# Side-chain replacements in a nanobody directed at a Stage 0 sporulation protein A homolog

The target was a bacterial Stage 0 sporulation protein A homolog.

Target sequence: MQKRILIVDDDAMNLRRTALILVKHYEVVSVESGEAALYKLEKEKFDLILLDIAMPGMSGIETFEHMKDKNIETPVIFLTASGDEDDVMNAIRLGAVNYLKKPFMPNALLDRVEKELDQ

Starting nanobody, numbered sequentially along the chain: QLQLQESGPGLVKPSETLSLTCTVSGGSISSRNANWGWIRQPPGKGLEWIGGINYRGNTFYNPSLENRVTISVDTSKNQFSLKLSSVTAADTAVYYCARHTFDSRTGNSSEVRGQGTLVTVSS

Co-folded model of the target and the binder:
């Protein structure tokens, strides 16, 4: 069966761009907030989550903390802005499986996604 | 009990590569949800996180150091290592290896840290 990926990013253009890279290979669901992500995760199963850190309101870090509180074990790849060492430290401390700096090349995204789905 | 021990040269010349190994005993380096990392404390300063490697083999590096850092694992020896290239006097510090785990059921994180080893960068 085709793997299902949840993409979480408050920027609709980033969501569209990322989804277009992935839909050729995977089933993709896109949401624009951490709150919407948590709602989806309560109702649907996903094989991987791409989670933007810098979102207004509930950040990606806060969203991931809520996922942990709800015992959601779906692998998470954080999408980070370049140069923020606290974000990278928080990613490993919270148990994210990988991270990817924005902006990213399509093949960099596909390679990371494939690696984490093959686990 | 899980124990971590740093080893490597205590003196490194400027422009060379600092190389340290952490030997893990009392536990497996391949444990799920374990993150294996390096931390340093320069003289008179706070702790600085260098980077880590998780159980899936993915590396996470401090962006300020990422162009100079390589962290790797040797599962056959139950060890992980740090290489920091092109060192200067600013890289003089006590270096610690550490394991971090996060328990989602309790919300607690835990750290097991080695004893630390002083590395001096000097001519």
């Amino acid at each position: 069966m085709q793997k299902r990926i949840l993409i979480v990013d408050d920027d609709a253009m980033n969501l569209r761009r990322t989804a277009l890279i992935l839909v050729k290979h995977y089933e993709v669901v896109s949401v624009e907030s951490g709150e919407a992500a948590l709602y989806k995760l309560e109702k649907e199963k996903f094989d991987l989550i791409l989670l933007d850190i810098a979102m207004p309101g509930m950040s990606g870090i806060e969203t991931f903390e809520h996922m942990k509180d709800k015992n959601i074990e779906t692998p998470v790849i954080f999408l980070t802005a370049s140069g923020d060492e606290d974000d990278v430290m928080n990613a490993i401390r919270l148990g994210a499986v990988n991270y990817l700096k924005k902006p990213f090349m399509p093949n960099a995204l596909l390679d990371r996604v494939e690696k984490e789905l093959d686990q | 009990q899980l124990q971590l021990q740093e080893s490597g040269p205590g003196l490194v010349k400027p422009s060379e590569t600092l190389s340290l190994t952490c030997t893990v005993s009392g536990g497996s380096i391949s444990s799920r949800n374990a993150n294996w990392g390096w931390i340093r404390q320069p003289p008179g300063k706070g702790l600085e996180w260098i980077g880590g490697i998780n159980y899936r083999g993915n590396t996470f590096y401090n962006p300020s150091l990422e162009n100079r850092v390589t962290i790797s694992v040797d599962t056959s020896k139950n060890q992980f290592s740090l290489k920091l290239s092109s060192v200067t006097a600013a890289d003089t510090a006590v270096y610690y290896c550490a394991r971090h785990t996060f328990d989602s059921r309790t919300g607690n994180s835990s750290e097991v840290r080695g004893q630390g080893t002083l590395v001096t960068v000097s001519s």

All structures described here, and every gain or loss in binding, were estimated by computation and not measured.

1. The replacement S104L, in CDR3 of the starting nanobody, was predicted to impair binding severely. The serine had rested against target K68, whereas the leucine mutant could not be placed reliably on the target. A larger, nonpolar side chain may have been difficult to accommodate beside this charged helical residue. The starting design was kept.

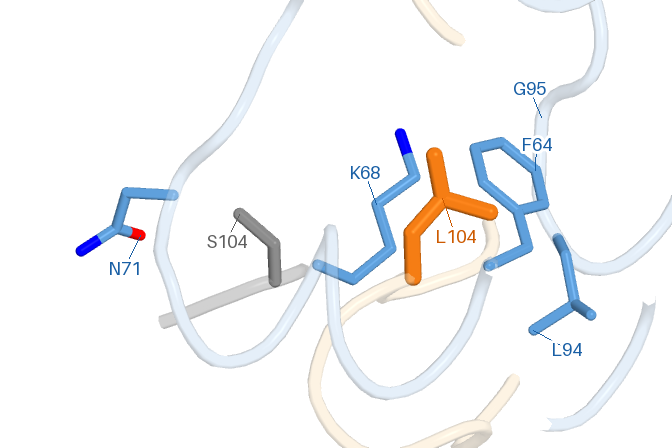
S104L is overlaid on the earlier design's pose near target K68, N71 and L94, with the old side chain gray, the new one orange and target residues blue. In every panel, a dashed line is a polar contact in that particular model; the text goes by what most predictions agree on, which may be fewer bonds.

2. With F60T in CDR2, predicted affinity fell sharply. The phenylalanine had lain against a largely hydrophobic patch formed by target V88, A91, I92, N98 and Y99, where a helix meets a strand. No dependable complex was obtained with threonine, which was probably too short and too polar to cover that surface.

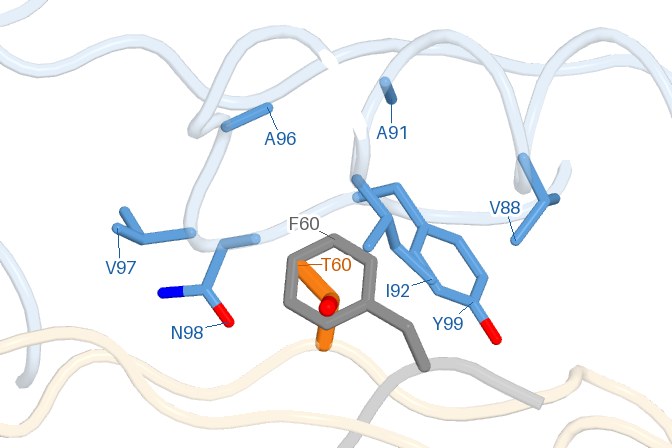
F60T is shown with target V88, A91, I92, N98 and Y99.

3. The CDR2 mutant N58L was a much poorer predicted binder than the starting design. The asparagine had hydrogen-bonded to the backbone of target V97 and to N98, K115 and E116, while also resting against N98. Leucine is similar in size, but its side chain cannot form hydrogen bonds. Although the mutant's position on the target was uncertain, the comparison suggested that the polar amide mattered.

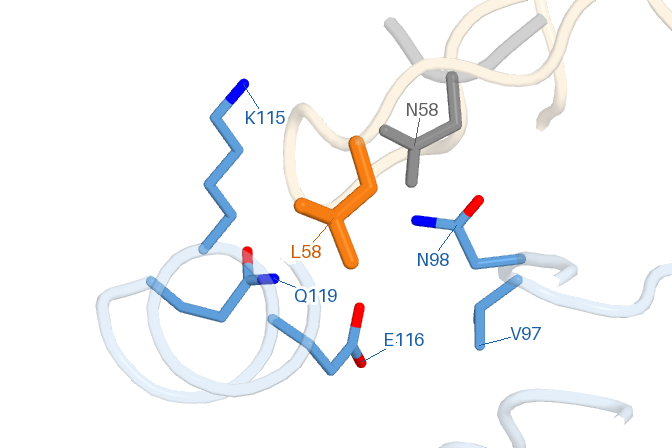
N58L is shown among target V97, N98, K115, E116 and Q119.

4. At the same position, N58R was also expected to hurt binding greatly. Arginine can donate hydrogen bonds and might in principle pair with target E116, but no trustworthy arrangement emerged. Its length may have prevented it from reproducing the asparagine's close bonds, and its positive charge may have been unwelcome near target K115.

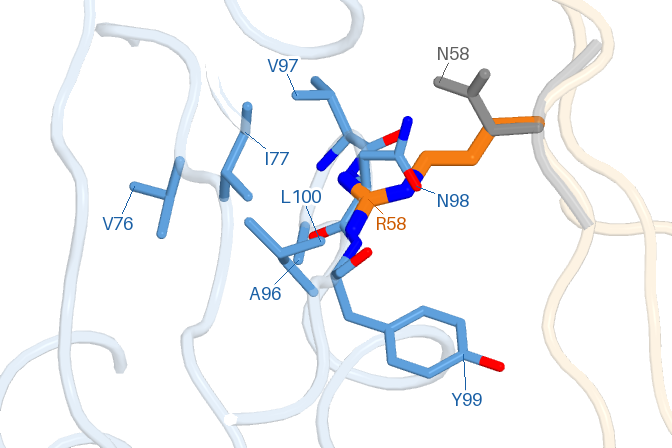
N58R is overlaid on the earlier design's pose beside target A96, V97, N98 and Y99.

5. N54F, also in CDR2, was expected to reduce affinity substantially. The original asparagine had formed a hydrogen bond to the backbone of target V97; the contacts of the phenylalanine could not be established. An exposed stretch of backbone suits a small polar partner, and the ring plausibly removed that partner while adding bulk.

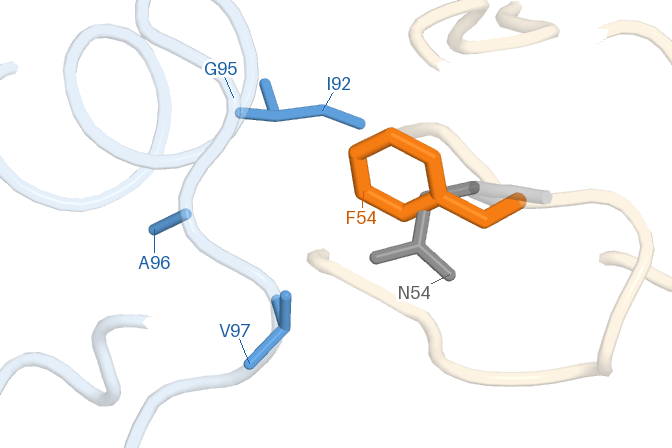
N54F is superimposed on the earlier design's pose with target I92, G95, A96 and V97.

6. Predicted affinity fell steeply with the CDR2 replacement R56Y. The arginine had made a salt bridge with target E116 and had lain along V97 and Q119. The tyrosine mutant had no well-defined binding mode. Loss of the charge pair was a likely cause, since a neutral, rigid ring offers neither the charge nor the flexibility of arginine.

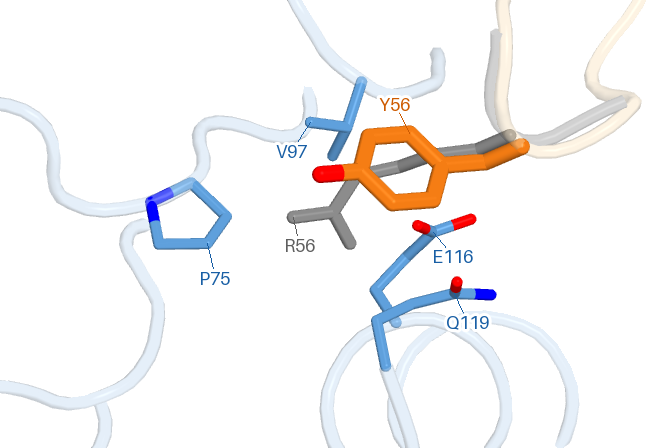
R56Y is overlaid on the earlier design's pose near target P75, V97, E116 and Q119.

7. I53F in CDR2 was predicted to impair binding, though less severely than the preceding replacements. The isoleucine had only grazed target I92, and the mutant's placement was unreliable, so the contacts did not explain the result. The larger ring may have disturbed the loop carrying the neighbouring nanobody residue N54. The starting sequence remained the best design so far.

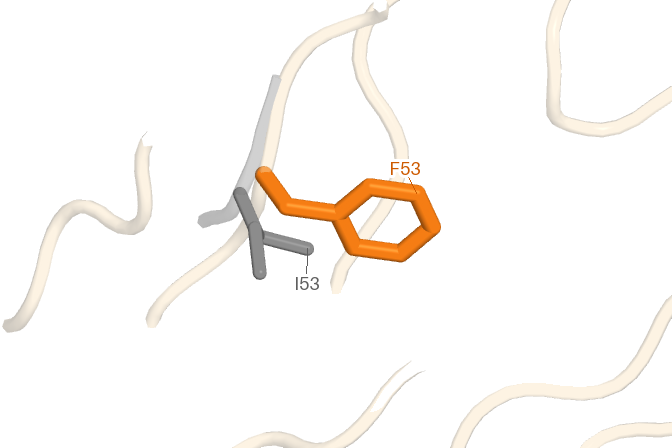
I53F is shown with no target residue close enough to be drawn.

8. The CDR3 mutant S104F was a far poorer predicted binder. The serine's contact with target K68 gave way to a complex too uncertain to interpret. Taken with the leucine mutant, this suggested that the site tolerated large hydrophobic side chains poorly, whether aliphatic or aromatic.

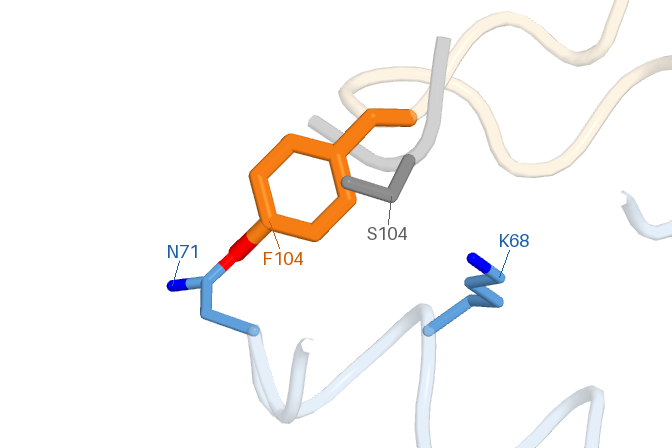
S104F is shown beside target K68 and N71.

9. F60G, which removed a CDR2 side chain altogether, was expected to hurt binding badly. Glycine left nothing to cover the target surface around V88, A91, I92 and Y99, and the nanobody found no convincing position. As with threonine, lost hydrophobic contact was the simplest reading, although greater backbone flexibility may have contributed.

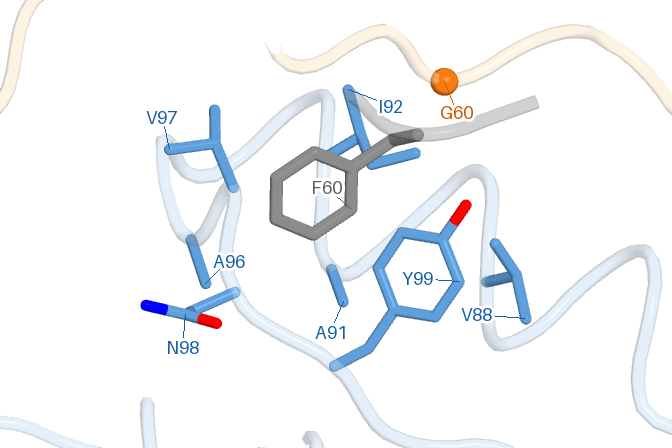
F60G is shown against target V88, A91, I92 and Y99.

10. N58H in CDR2 produced a large fall in predicted affinity. Histidine can both donate and accept hydrogen bonds, yet no reliable model showed it taking over the asparagine's bonds to target V97, N98, K115 and E116. Polarity alone therefore appeared insufficient, and the size and geometry of the amide probably counted as well.

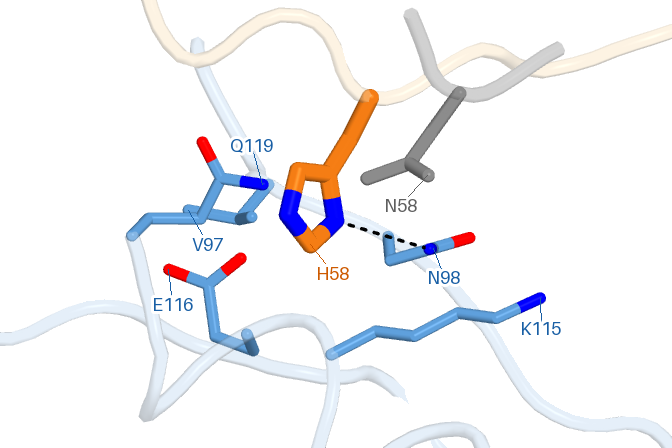
N58H is shown with target V97, N98, K115 and E116.

11. The CDR2 replacement N54W was predicted to impair binding strongly. The asparagine's bond to the backbone of target V97 had no identifiable successor, because the mutant complex was poorly defined. Tryptophan does carry a hydrogen-bond donor, but on a large, rigid ring system. This result and that of N54F both pointed to limited room beside the target backbone.

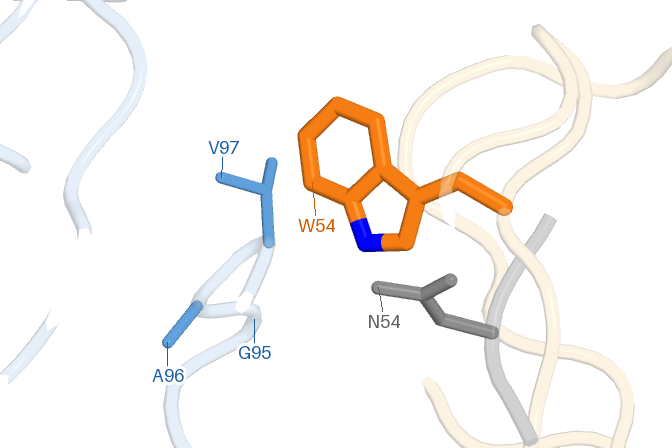
N54W is shown next to target G95, A96 and V97.

12. F60Y, which added a hydroxyl to the CDR2 ring, was expected to reduce affinity greatly. Phenylalanine had fitted against target V88, A91, I92, N98 and Y99, but tyrosine could not be located with any assurance. The hydroxyl may have crowded the patch or been buried without a partner. Together with the threonine and glycine mutants, this implied a close fit around an unsubstituted ring.

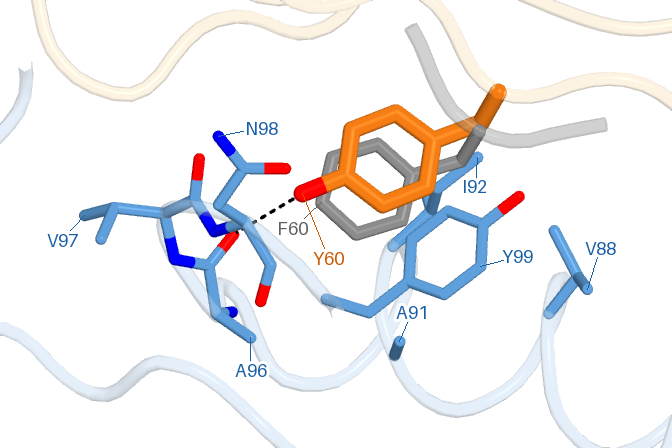
F60Y is shown among target V88, A91, I92, N98 and Y99.

13. Predicted affinity dropped markedly with N58K in CDR2. Lysine put a long, positively charged chain in place of the amide that had linked target V97 and N98 with K115 and E116, and no credible binding geometry resulted. Leucine, arginine, histidine and lysine had thus fared alike, consistent with a need for a compact, neutral hydrogen-bonding group.

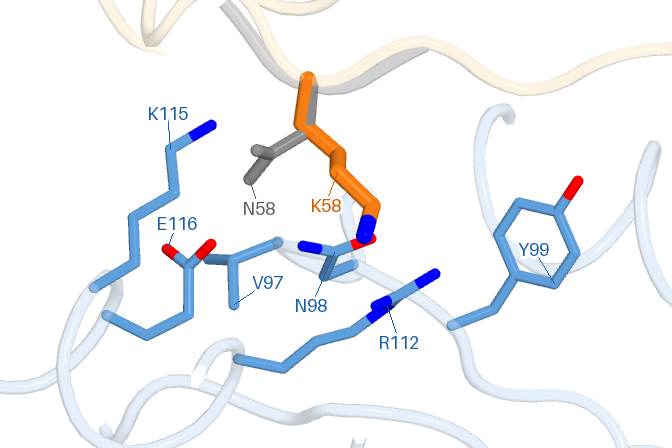
N58K is laid onto the earlier design's pose near target V97, N98, R112, K115 and E116.

14. In CDR1, N35W gave a much poorer predicted binder. The asparagine had touched target I92 and hydrogen-bonded to its backbone, whereas the tryptophan's contacts remained unresolved. The indole was probably too bulky to approach the helix in the same way. The starting sequence was still the best design so far.

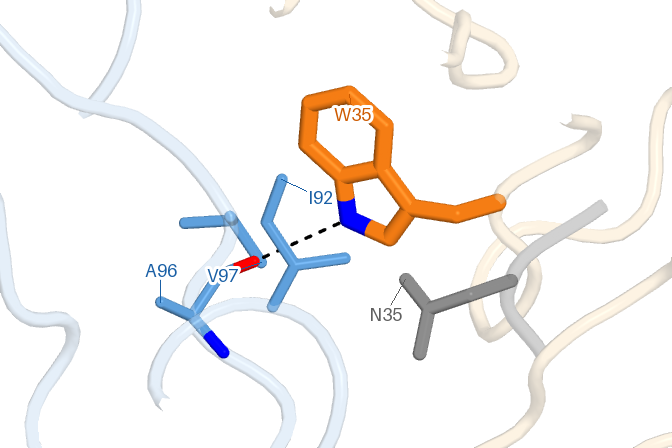
N35W is shown with target I92, A96 and V97.

15. T101S in CDR3 was predicted to improve binding greatly. The threonine had made no consistent contact with the target, and the serine only brushed R93, but the nanobody shifted as a whole. Its N35 gained a hydrogen bond to the backbone of target A96, its I39 met target M89, and its E48 approached the like-charged target E85. Meanwhile, nanobody N35, W49 and R56 lost their packing against target I92, M89 and Q119, respectively. These mixed changes did not readily explain so large an effect; removing the methyl group may have let CDR3 settle differently. T101S was carried forward as the best design so far.

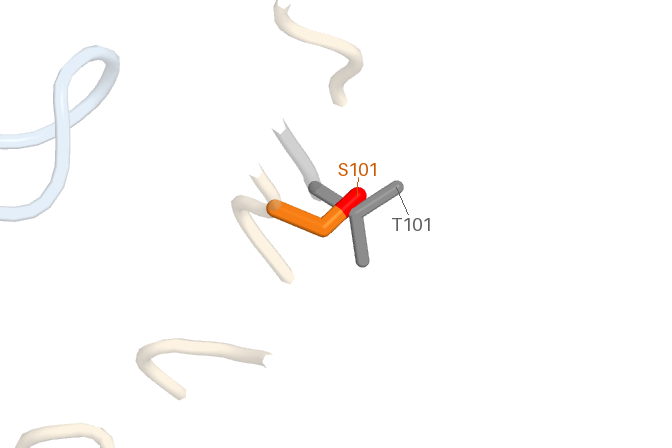
T101S is shown with no target residue near enough to be drawn.

16. Added to the T101S design, the CDR3 replacement S104K was expected to reduce affinity. In this background the serine had made only glancing contact with target K68, N71 and E73. The lysine lay against E73 and formed a salt bridge with it, and nanobody E111 gained a salt bridge with target R93. The added contacts did not account for the decline. Exposed salt bridges often repay little of the cost of ordering a long side chain, and all the replacements tested at this position were consistent with a preference for a small residue. Serine was retained.

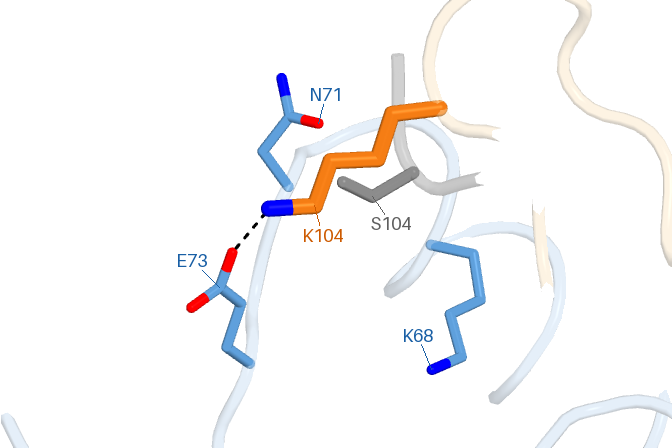
S104K is shown beside target K68, N71 and E73.

17. With S109R, also in CDR3 of the T101S design, predicted affinity rose. The serine had scarcely reached target R93, whereas the arginine formed a salt bridge with target E65. The nanobody shifted again: its N35 and W49 regained their packing against target I92 and M89, respectively, and its N54 moved its packing from target V97 to I92. The bond from N35 to the backbone of target A96 was lost, as was the contact between I39 and target M89. Arginine's reach and charge plausibly suited the acidic helical residue, although the repositioning may also have contributed. The replacement was kept.

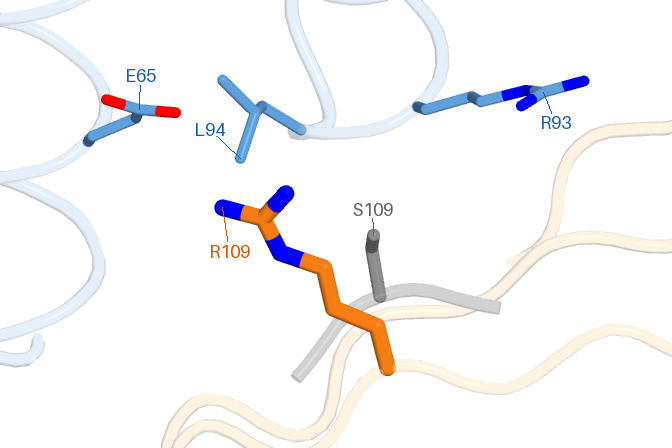
S109R is shown with target E65, R93 and L94.

The best design overall combined T101S and S109R. It was a far better predicted binder than the starting nanobody, although confidence in its modelled interface was only moderate.

Final sequence: QLQLQESGPGLVKPSETLSLTCTVSGGSISSRNANWGWIRQPPGKGLEWIGGINYRGNTFYNPSLENRVTISVDTSKNQFSLKLSSVTAADTAVYYCARHSFDSRTGNRSEVRGQGTLVTVSS

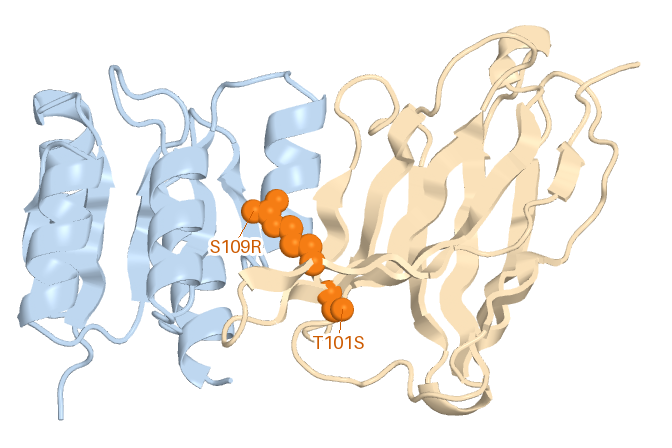
The whole final complex is shown with the target pale blue, the nanobody pale orange and the side chains that differ from the start as orange spheres.

Taken together, the predictions favoured an interface centred on CDR2. They called for phenylalanine at nanobody position 60, covering target V88, A91, I92 and the stretch from A96 to Y99. Around it they favoured small amides that could bond to the target backbone: N35 to I92, N54 to A96 and V97, and N58 to V97, with N58 also reaching target K115 and E116. Arginine was preferred at positions 56 and 109, opposite target E116 and E65, and serine at CDR3 positions 101 and 104.

Other nanobody residues supported the final model but were not varied, so their preferences remained untested. In the framework, W49 lay against target V88, M89 and I92, P63 met the surface around target D84, N62 hydrogen-bonded to target E85, and E66 paired with target K101. In CDR3, H100 bonded to target R93 and F102 rested on target K68.

The predictions disfavoured shrinking or hydroxylating the ring at nanobody position 60, exchanging the amide at 58 for a hydrophobic, aromatic or basic group, and trading the charge at 56 for tyrosine. They also argued against aromatic bulk at 35, 53 and 54, and against larger side chains at 104, even one that formed a new salt bridge.